User: The target is ribonuclease Z from Flavobacterium, possibly just one domain: MKVEAHGHTNILKDTQGDLTAFIMKVSHEHKSFSDKNLVVDLSAHQSLTKKHLIEFTPLCRMHSKGKKSFVIVCENVNFTEMPKELVVVPTRQEALDLIEMDEIERDLGF

The starting binder is an antibody Fv: VH: EVKLEESGGGLVQPGGSMKLSCVASGFTLLNSSMNWVRQSPEKGLEWVAEIRPHGPGWVTYYAESVKGRFTISSDKSKRSVYLQMNNLRAEDTGIYFCSLYYEWELYWGQGTLVTVSS VL: QAVVTQESALTTSPGETVTLTCRSSTGDADDYYVYNWVQEKPDHLFTGLIGGMGERVPGVPARFSGSLIGDKAALTITGAQTDDEAIYFCALVPVTGIVFGGGTKLTVL

Structure prediction before any mutation:
């Protein structure tokens, strides 16, 4: 797992290809990430499906309770099959743009 | 605190048009899904339309019974969601609710009554 | 399209435990725990009770709990009260839209 700090956001990249192990590691270490927004970068994975991404739902919920954004980067999934609760975008830049808007809205009290 | 307030209901003749409004606050857009849901004695609770953020824009979805007649839209600057209803039928009669799905929870407004009758 | 099925009516007494159930025609109630429970009181007052992960909505009394039992969603009221008399809807929240059950009318005698 690679961790990159980007302002109020940590970008977590899975480098090993075992999504279950990745989710367990991030969940176990979640206190270390709970005070920033999260981008989960799955761009190294080539054949992810809805069932793979649904496994992130408990982690997404845990992180969102701290009022921080949670966005998944994955290029090759069918958006129309994703749960409403998971924000999935094709690129890191899109993830960071969405998070910036989400922070502005939180700060304005929307 | 999520706040939802519907308006714009009333009496309309078959074939007529009506626009409903919902002023909504207390949530951020990223994980939000705004819906119109209607209640009638014949059909109970029925989902009508949905609008939510997707990438740089919006996506909309409609129940089969209203496709081509109803249009959901959003005005971000006014914190408002709309339902334009055209070619109304008697079976469209009901109480229309603005319903927000946010953080795994459903939130409800007070509803606005739409009556389609001669 | 999914069909959500609930008991049409149940009767209980104050202080008793009652369980309402909800089943999807697809049989996949457990894929991502997105069943919600909603209470309707007169006059058409809708209040969320249980969120899609089984959590109580803030302000909902502790006697209400949500769970999954096999392929069904369940709402349990432990120690029912007279003001729990209401209609209870189960809502399945798929990728698009929302699918509601027909509602269970709970009578508390």
């Amino acid at each position: 797992m690679k961790v990159e700090a980007h302002g109020h956001t940590n970008i977590l990249k899975d480098t090993q290809g075992d999504l279950t192990a990745f989710i367990m590691k991030v969940s176990h270490e979640h206190k270390s990430f709970s005070d920033k927004n999260l981008v989960v970068d799955l761009s190294a994975h080539q054949s992810l499906t809805k069932k793979h991404l649904i496994e992130f739902t408990p982690l997404c919920r845990m992180h969102s309770k701290g009022k921080k954004s949670f966005v998944i980067v994955c290029e090759n999934v069918n958006f129309t099959e994703m749960p409403k609760e998971l924000v999935v975008v094709p690129t890191r830049q899109e993830a960071l743009d969405l998070i910036e808007m989400d922070e502005i809205e939180r700060d304005l009290g929307f | 605190e999520v706040k939802l307030e519907e308006s714009g209901g009333g009496l309309v003749q078959p074939g007529g048009s009506m626009k409903l409004s919902c002023v909504a606050s207390g949530f951020t857009l990223l994980n939000s899904s705004m819906n119109w849901v209607r209640q009638s004695p014949e059909k109970g609770l029925e989902w009508v339309a949905e609008i939510r953020p997707h990438g740089p824009g919006w996506v909309t979805y409609y129940a089969e019974s209203v496709k081509g007649r109803f249009t959901i839209s959003s005005d971000k600057s006014k914190r408002s969601v709309y339902l334009q209803m055209n070619n109304l039928r008697a079976e469209d009669t009901g109480i229309y609710f603005c319903s927000l799905y946010y953080e795994w929870e459903l939130y409800w407004g007070q509803g606005t009554l739409v009556t389609v009758s001669s | 399209q999914a069909v959500v099925t609930q008991e049409s009516a149940l009767t209980t007494s104050p202080g008793e435990t009652v369980t309402l159930t909800c089943r999807s025609s697809t049989g996949d109630a457990d894929d991502y725990y997105v069943y919600n429970w909603v209470q309707e009181k007169p006059d058409h007052l809708f209040t969320g009770l249980i969120g899609g992960m089984g959590e109580r909505v803030p302000g909902v009394p502790a006697r209400f709990s949500g769970s999954l039992i096999g392929d069904k969603a369940a709402l349990t009221i432990t120690g029912a009260q007279t003001d729990d008399e209401a209609i209870y809807f189960c809502a399945l929240v798929p990728v698009t839209g929302i699918v509601f059950g027909g509602g269970t009318k709970l009578t508390v005698l």

Where do they meet?

Model: The antibody covers a target loop carrying Lys84 and Glu85, a helix bearing Thr57 and Arg61, and another running through Leu98 and Glu105. These structures and all effects on binding are computed, not measured, and may be mistaken.

H: and L: mark the antibody's heavy and light chains, each numbered sequentially; unprefixed residues are the target's. Each design is built on and compared with the template, the best design so far.

User: H:Arg52, in CDR-H2, only grazes Phe79 and Lys84. Is H:R52P predicted to bind more tightly or more loosely than the template?

Model: Far more loosely, and no reliable pose emerges. Such faint contacts hardly explain that, but proline restricts the backbone and may distort the loop.

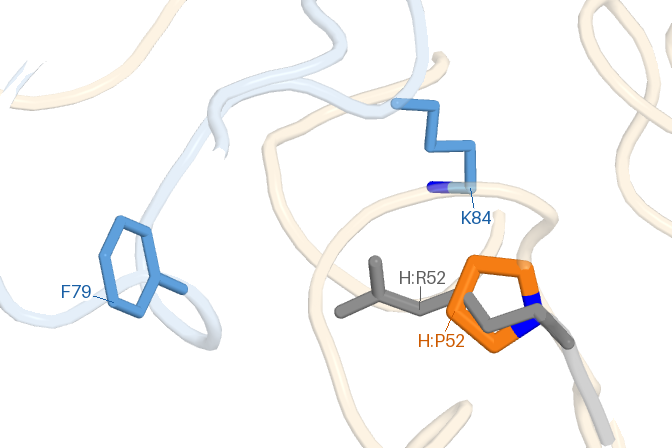
H:R52P near Phe79 and Lys84, with the old side chain gray, the new one orange and target residues blue. Each close-up shows one of several predicted models, with close polar atoms joined by dashes; the description keeps to bonds found in a majority of the models.

User: L:Thr96, in CDR-L3, just brushes Lys84. Say what L:T96K does to the interaction.

Model: It tightens the predicted interaction, and this design becomes the template. The lysine only skims Thr80 and Lys84, so the contacts leave the gain unexplained.

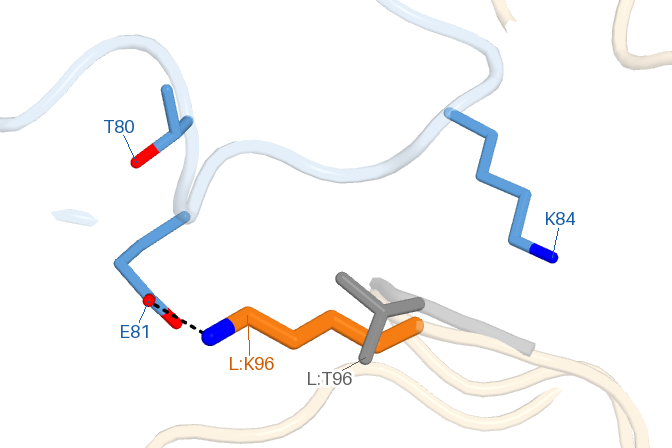
L:T96K with Thr80, Glu81 and Lys84.

User: H:Pro56, in CDR-H2, hardly reaches Glu94. Is H:P56L going to bind worse?

Model: No, better, according to the prediction, so the substitution is carried forward. Leucine packs against Leu98, although H:Trp104 loses touch with Thr57. Pairing two leucines probably shields hydrophobic surface from water.

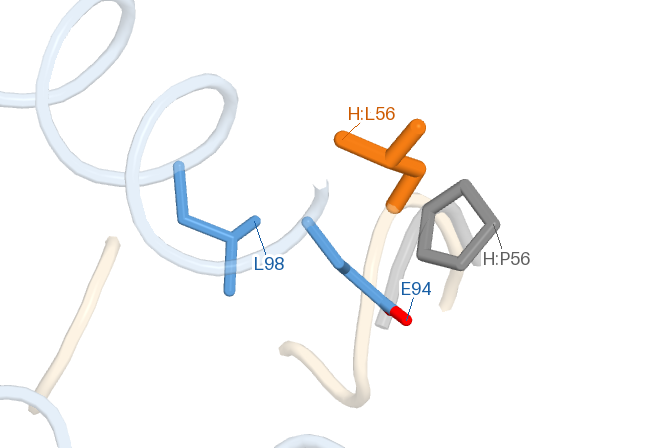
H:P56L with Glu94 and Leu98.

User: L:Val93, in CDR-L3, rests against Lys84. Up, down or flat: binding after L:V93I?

Model: Flat in the model, so the template stays. Isoleucine also rests on Lys84, and H:Trp104 regains Thr57. Either branched side chain seems adequate beside the lysine's hydrocarbon stem.

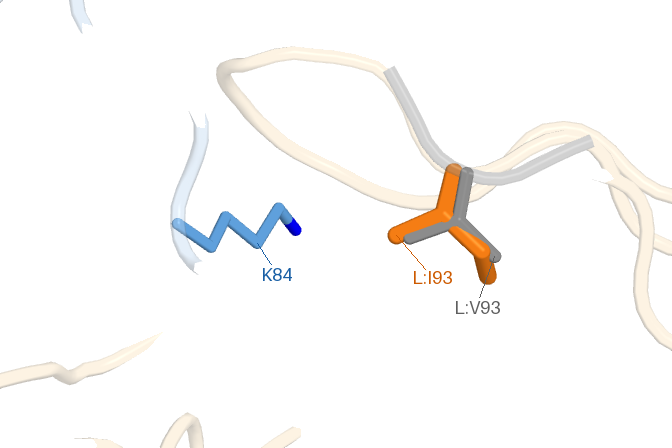
L:V93I beside Lys84.

User: H:Trp104, in CDR-H3, lies against Cys60, Arg61 and Glu85. Is it true that H:W104N leaves binding unaffected?

Model: No, predicted binding drops, and tryptophan stays. Asparagine hydrogen-bonds to Arg61 and still touches Glu85, but loses Cys60. Elsewhere, L:Glu55 gives up its salt bridge to Arg61, and H:Arg52 comes close to the like-charged Lys84. A small amide probably cannot replace the ring's broad packing surface.

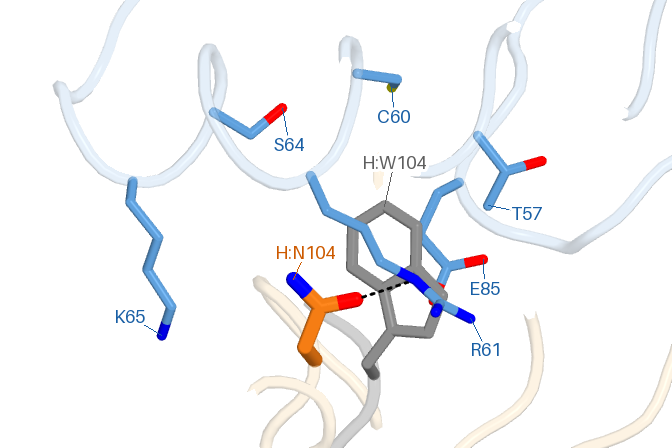
H:W104N among Thr57, Cys60, Arg61 and Glu85.

User: H:Tyr101, also in CDR-H3, packs against Lys84 and Glu85 and hydrogen-bonds to the latter. Does H:Y101R bind more tightly or more loosely?

Model: Much more loosely, the model suggests, so it is dropped. Arginine forms a salt bridge with Glu85 and still touches Lys84, but H:Asn31 loses its hydrogen bond to the Glu85 backbone. A neutral ring likely suits these oppositely charged neighbours better than a positive group that attracts one and repels the other.

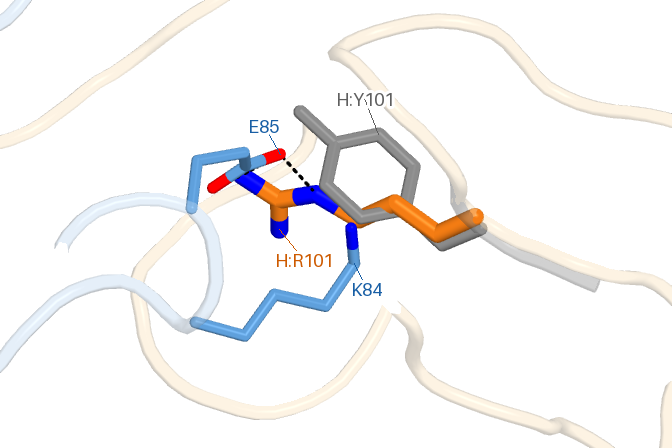
H:Y101R with Lys84 and Glu85.

User: Back to H:Trp104, on Cys60, Arg61 and Glu85. Say what H:W104K does to the interaction.

Model: It greatly loosens the predicted interaction, leaving no dependable pose, and is set aside. Like asparagine, lysine lacks the broad ring, and its charge may also repel Arg61.

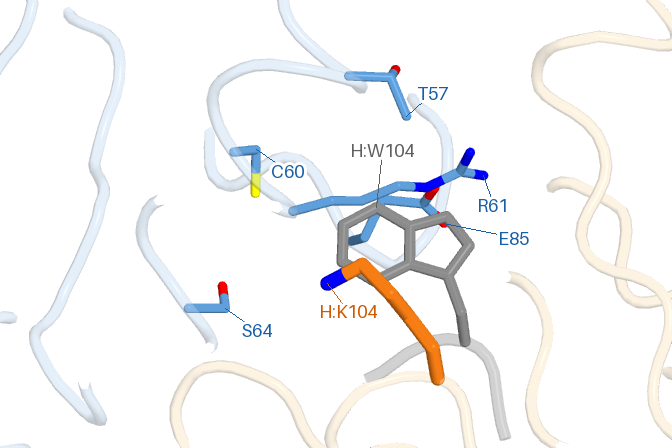
H:W104K among Thr57, Cys60, Arg61 and Glu85.

User: H:Leu29, in CDR-H1, touches Glu105 and hydrogen-bonds to it through its own backbone. Is H:L29A going to bind worse?

Model: No, it is expected to bind about equally, and the template stands. Alanine loses the packing but keeps the hydrogen bond, suggesting that the backbone matters more here than the side chain.

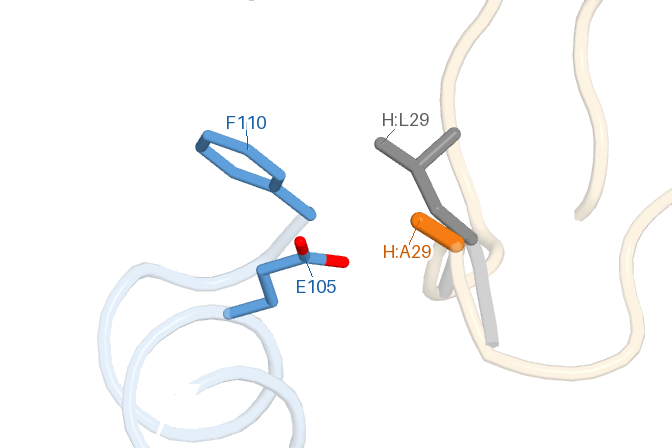
H:L29A with Glu105 and Phe110.

User: H:Glu50, in CDR-H2, forms a salt bridge with Lys84. Up, down or flat after H:E50Q?

Model: Sharply down in the prediction, with no trustworthy pose, so glutamate stays. Glutamine is nearly the same shape but neutral, which points to the negative charge as what Lys84 needs.

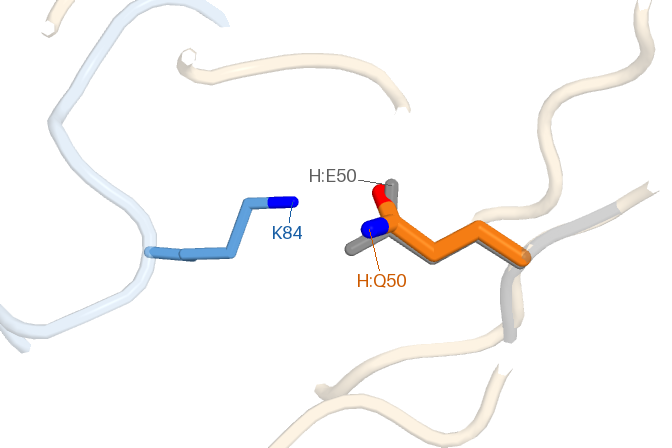
H:E50Q near Lys84, with the variant laid onto the earlier design's pose.

User: L:Tyr33, in CDR-L1, makes no lasting contact with the target. Is it true that L:Y33H leaves binding unaffected?

Model: Yes, predicted binding is essentially unaffected, and the template is unchanged. Histidine makes no lasting contact either, which probably explains the tolerance. H:Arg52 comes close to Lys84 without evident cost.

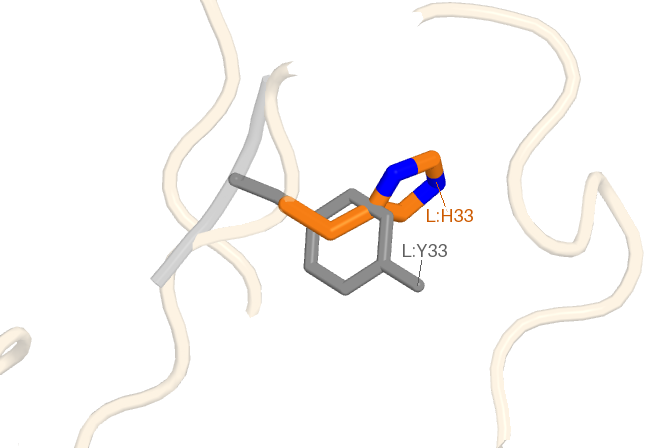
L:Y33H, with no target residue near enough to draw.

User: H:His54, in CDR-H2, sits against Phe79. Does H:H54Q bind more tightly or more loosely?

Model: More tightly, by prediction, making this the new template. Glutamine keeps the Phe79 packing, adds Thr80 and hydrogen-bonds to the Phe79 backbone, while H:Trp104 regains Thr57. The flexible amide seems to reach a backbone partner that the ring does not.

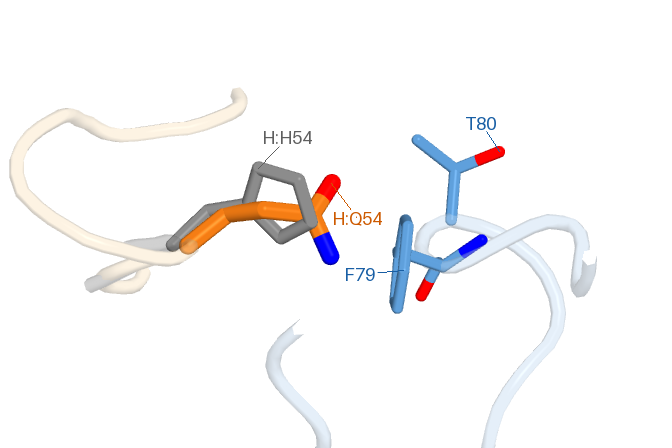
H:H54Q with Phe79 and Thr80.

User: In this template L:Tyr32, in CDR-L1, leans on Ile54, Pro83 and Glu85. Say what L:Y32N does to the interaction.

Model: It loosens the modelled interaction, so tyrosine is retained. Asparagine hydrogen-bonds to Glu85 but gives up the packing. H:Gln54 also loses its hydrogen bond, and H:Thr28 its contact with Arg106. One polar bond apparently cannot make up for a ring covering the nonpolar Ile54 and Pro83.

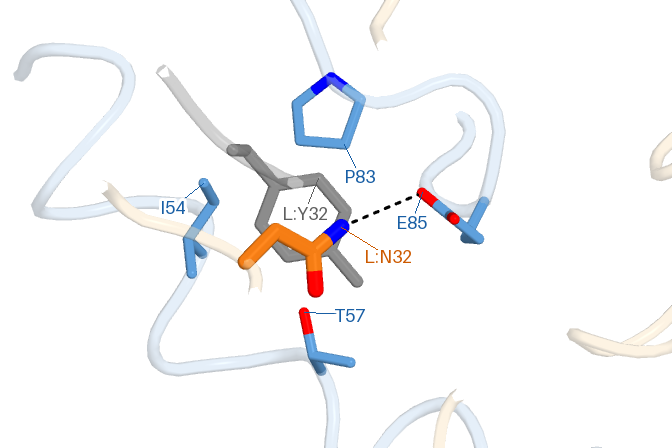
L:Y32N with Ile54, Pro83 and Glu85.

User: H:Asn31, in CDR-H1, hydrogen-bonds to the Glu85 backbone. Is H:N31Q going to bind worse?

Model: No, computed binding is about equal, so the template stays. Glutamine preserves that bond and adds one to Ser64. The extra bond may only offset the cost of ordering a longer side chain.

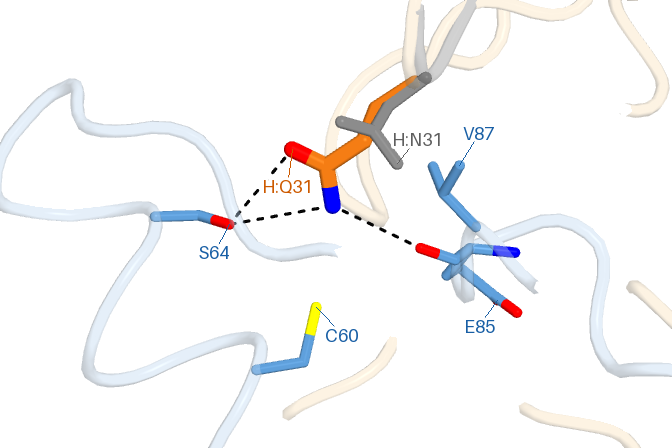
H:N31Q with Ser64, Glu85 and Val87.

User: H:Trp104 now covers Thr57 as well as Cys60, Arg61 and Glu85. Up, down or flat with H:W104N on this template?

Model: Far down in the model, and it is again discarded. Asparagine holds only Arg61, by packing and a hydrogen bond, while H:Gln54 loses its hydrogen bond to Phe79 and its contact with Thr80. The ring may help seat the whole antibody.

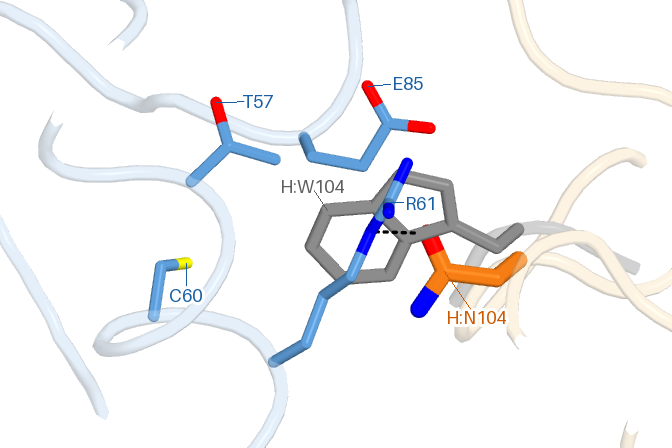
H:W104N with Thr57, Cys60, Arg61 and Glu85.

User: H:Leu56 packs against Leu98. Is it true that H:L56Q leaves binding unaffected?

Model: No, predicted binding drops steeply, and leucine stays. Glutamine finds no stable contact, and nearby H:Gln54 again loses its hydrogen bond and Thr80. Since neither proline nor glutamine packs on Leu98, this spot seems to need both reach and hydrophobic character.

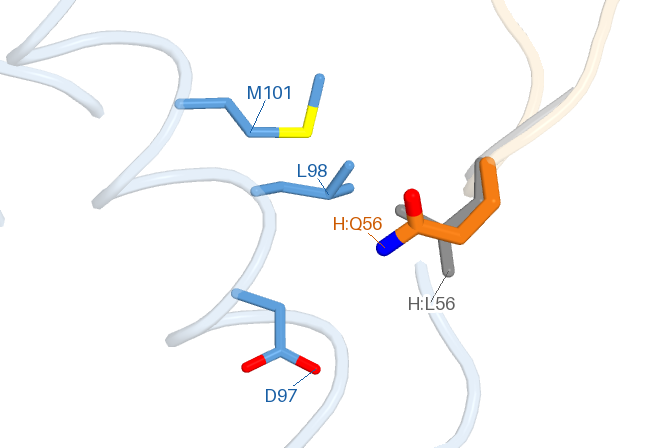
H:L56Q with Asp97, Leu98 and Met101.

User: Which design is best overall?

Model: The one carrying L:T96K + H:P56L + H:H54Q. It is predicted to bind far better than the start, with a confidently modelled interface: VH: EVKLEESGGGLVQPGGSMKLSCVASGFTLLNSSMNWVRQSPEKGLEWVAEIRPQGLGWVTYYAESVKGRFTISSDKSKRSVYLQMNNLRAEDTGIYFCSLYYEWELYWGQGTLVTVSS VL: QAVVTQESALTTSPGETVTLTCRSSTGDADDYYVYNWVQEKPDHLFTGLIGGMGERVPGVPARFSGSLIGDKAALTITGAQTDDEAIYFCALVPVKGIVFGGGTKLTVL

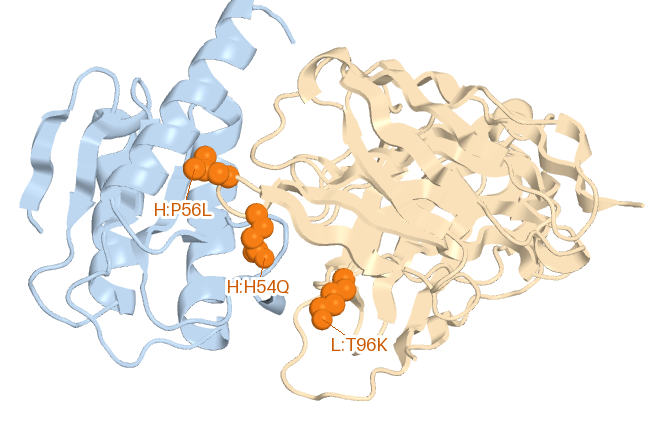
The final complex, with the target pale blue, the binder pale orange and side chains that differ from the start as orange spheres.

User: What does this target want from a binder?

Model: The predictions favor a negative charge at H:50 for Lys84, surrounded by aromatic packing: H:Tyr101 on Lys84 and Glu85, H:Trp104 across Thr57, Cys60, Arg61 and Glu85, and L:Tyr32 over Ile54 and Pro83. They also favor leucine at H:56 for Leu98, glutamine at H:54 for the Phe79 backbone and, for unclear reasons, lysine at L:96. H:29, H:31, L:33 and L:93 tolerate the substitutions tried, without gain.

They argue against neutralizing H:Glu50, placing proline at H:52 or making H:56 polar. They also disfavor trading those three aromatic rings for amides or positive charges, even when a new hydrogen bond or salt bridge forms.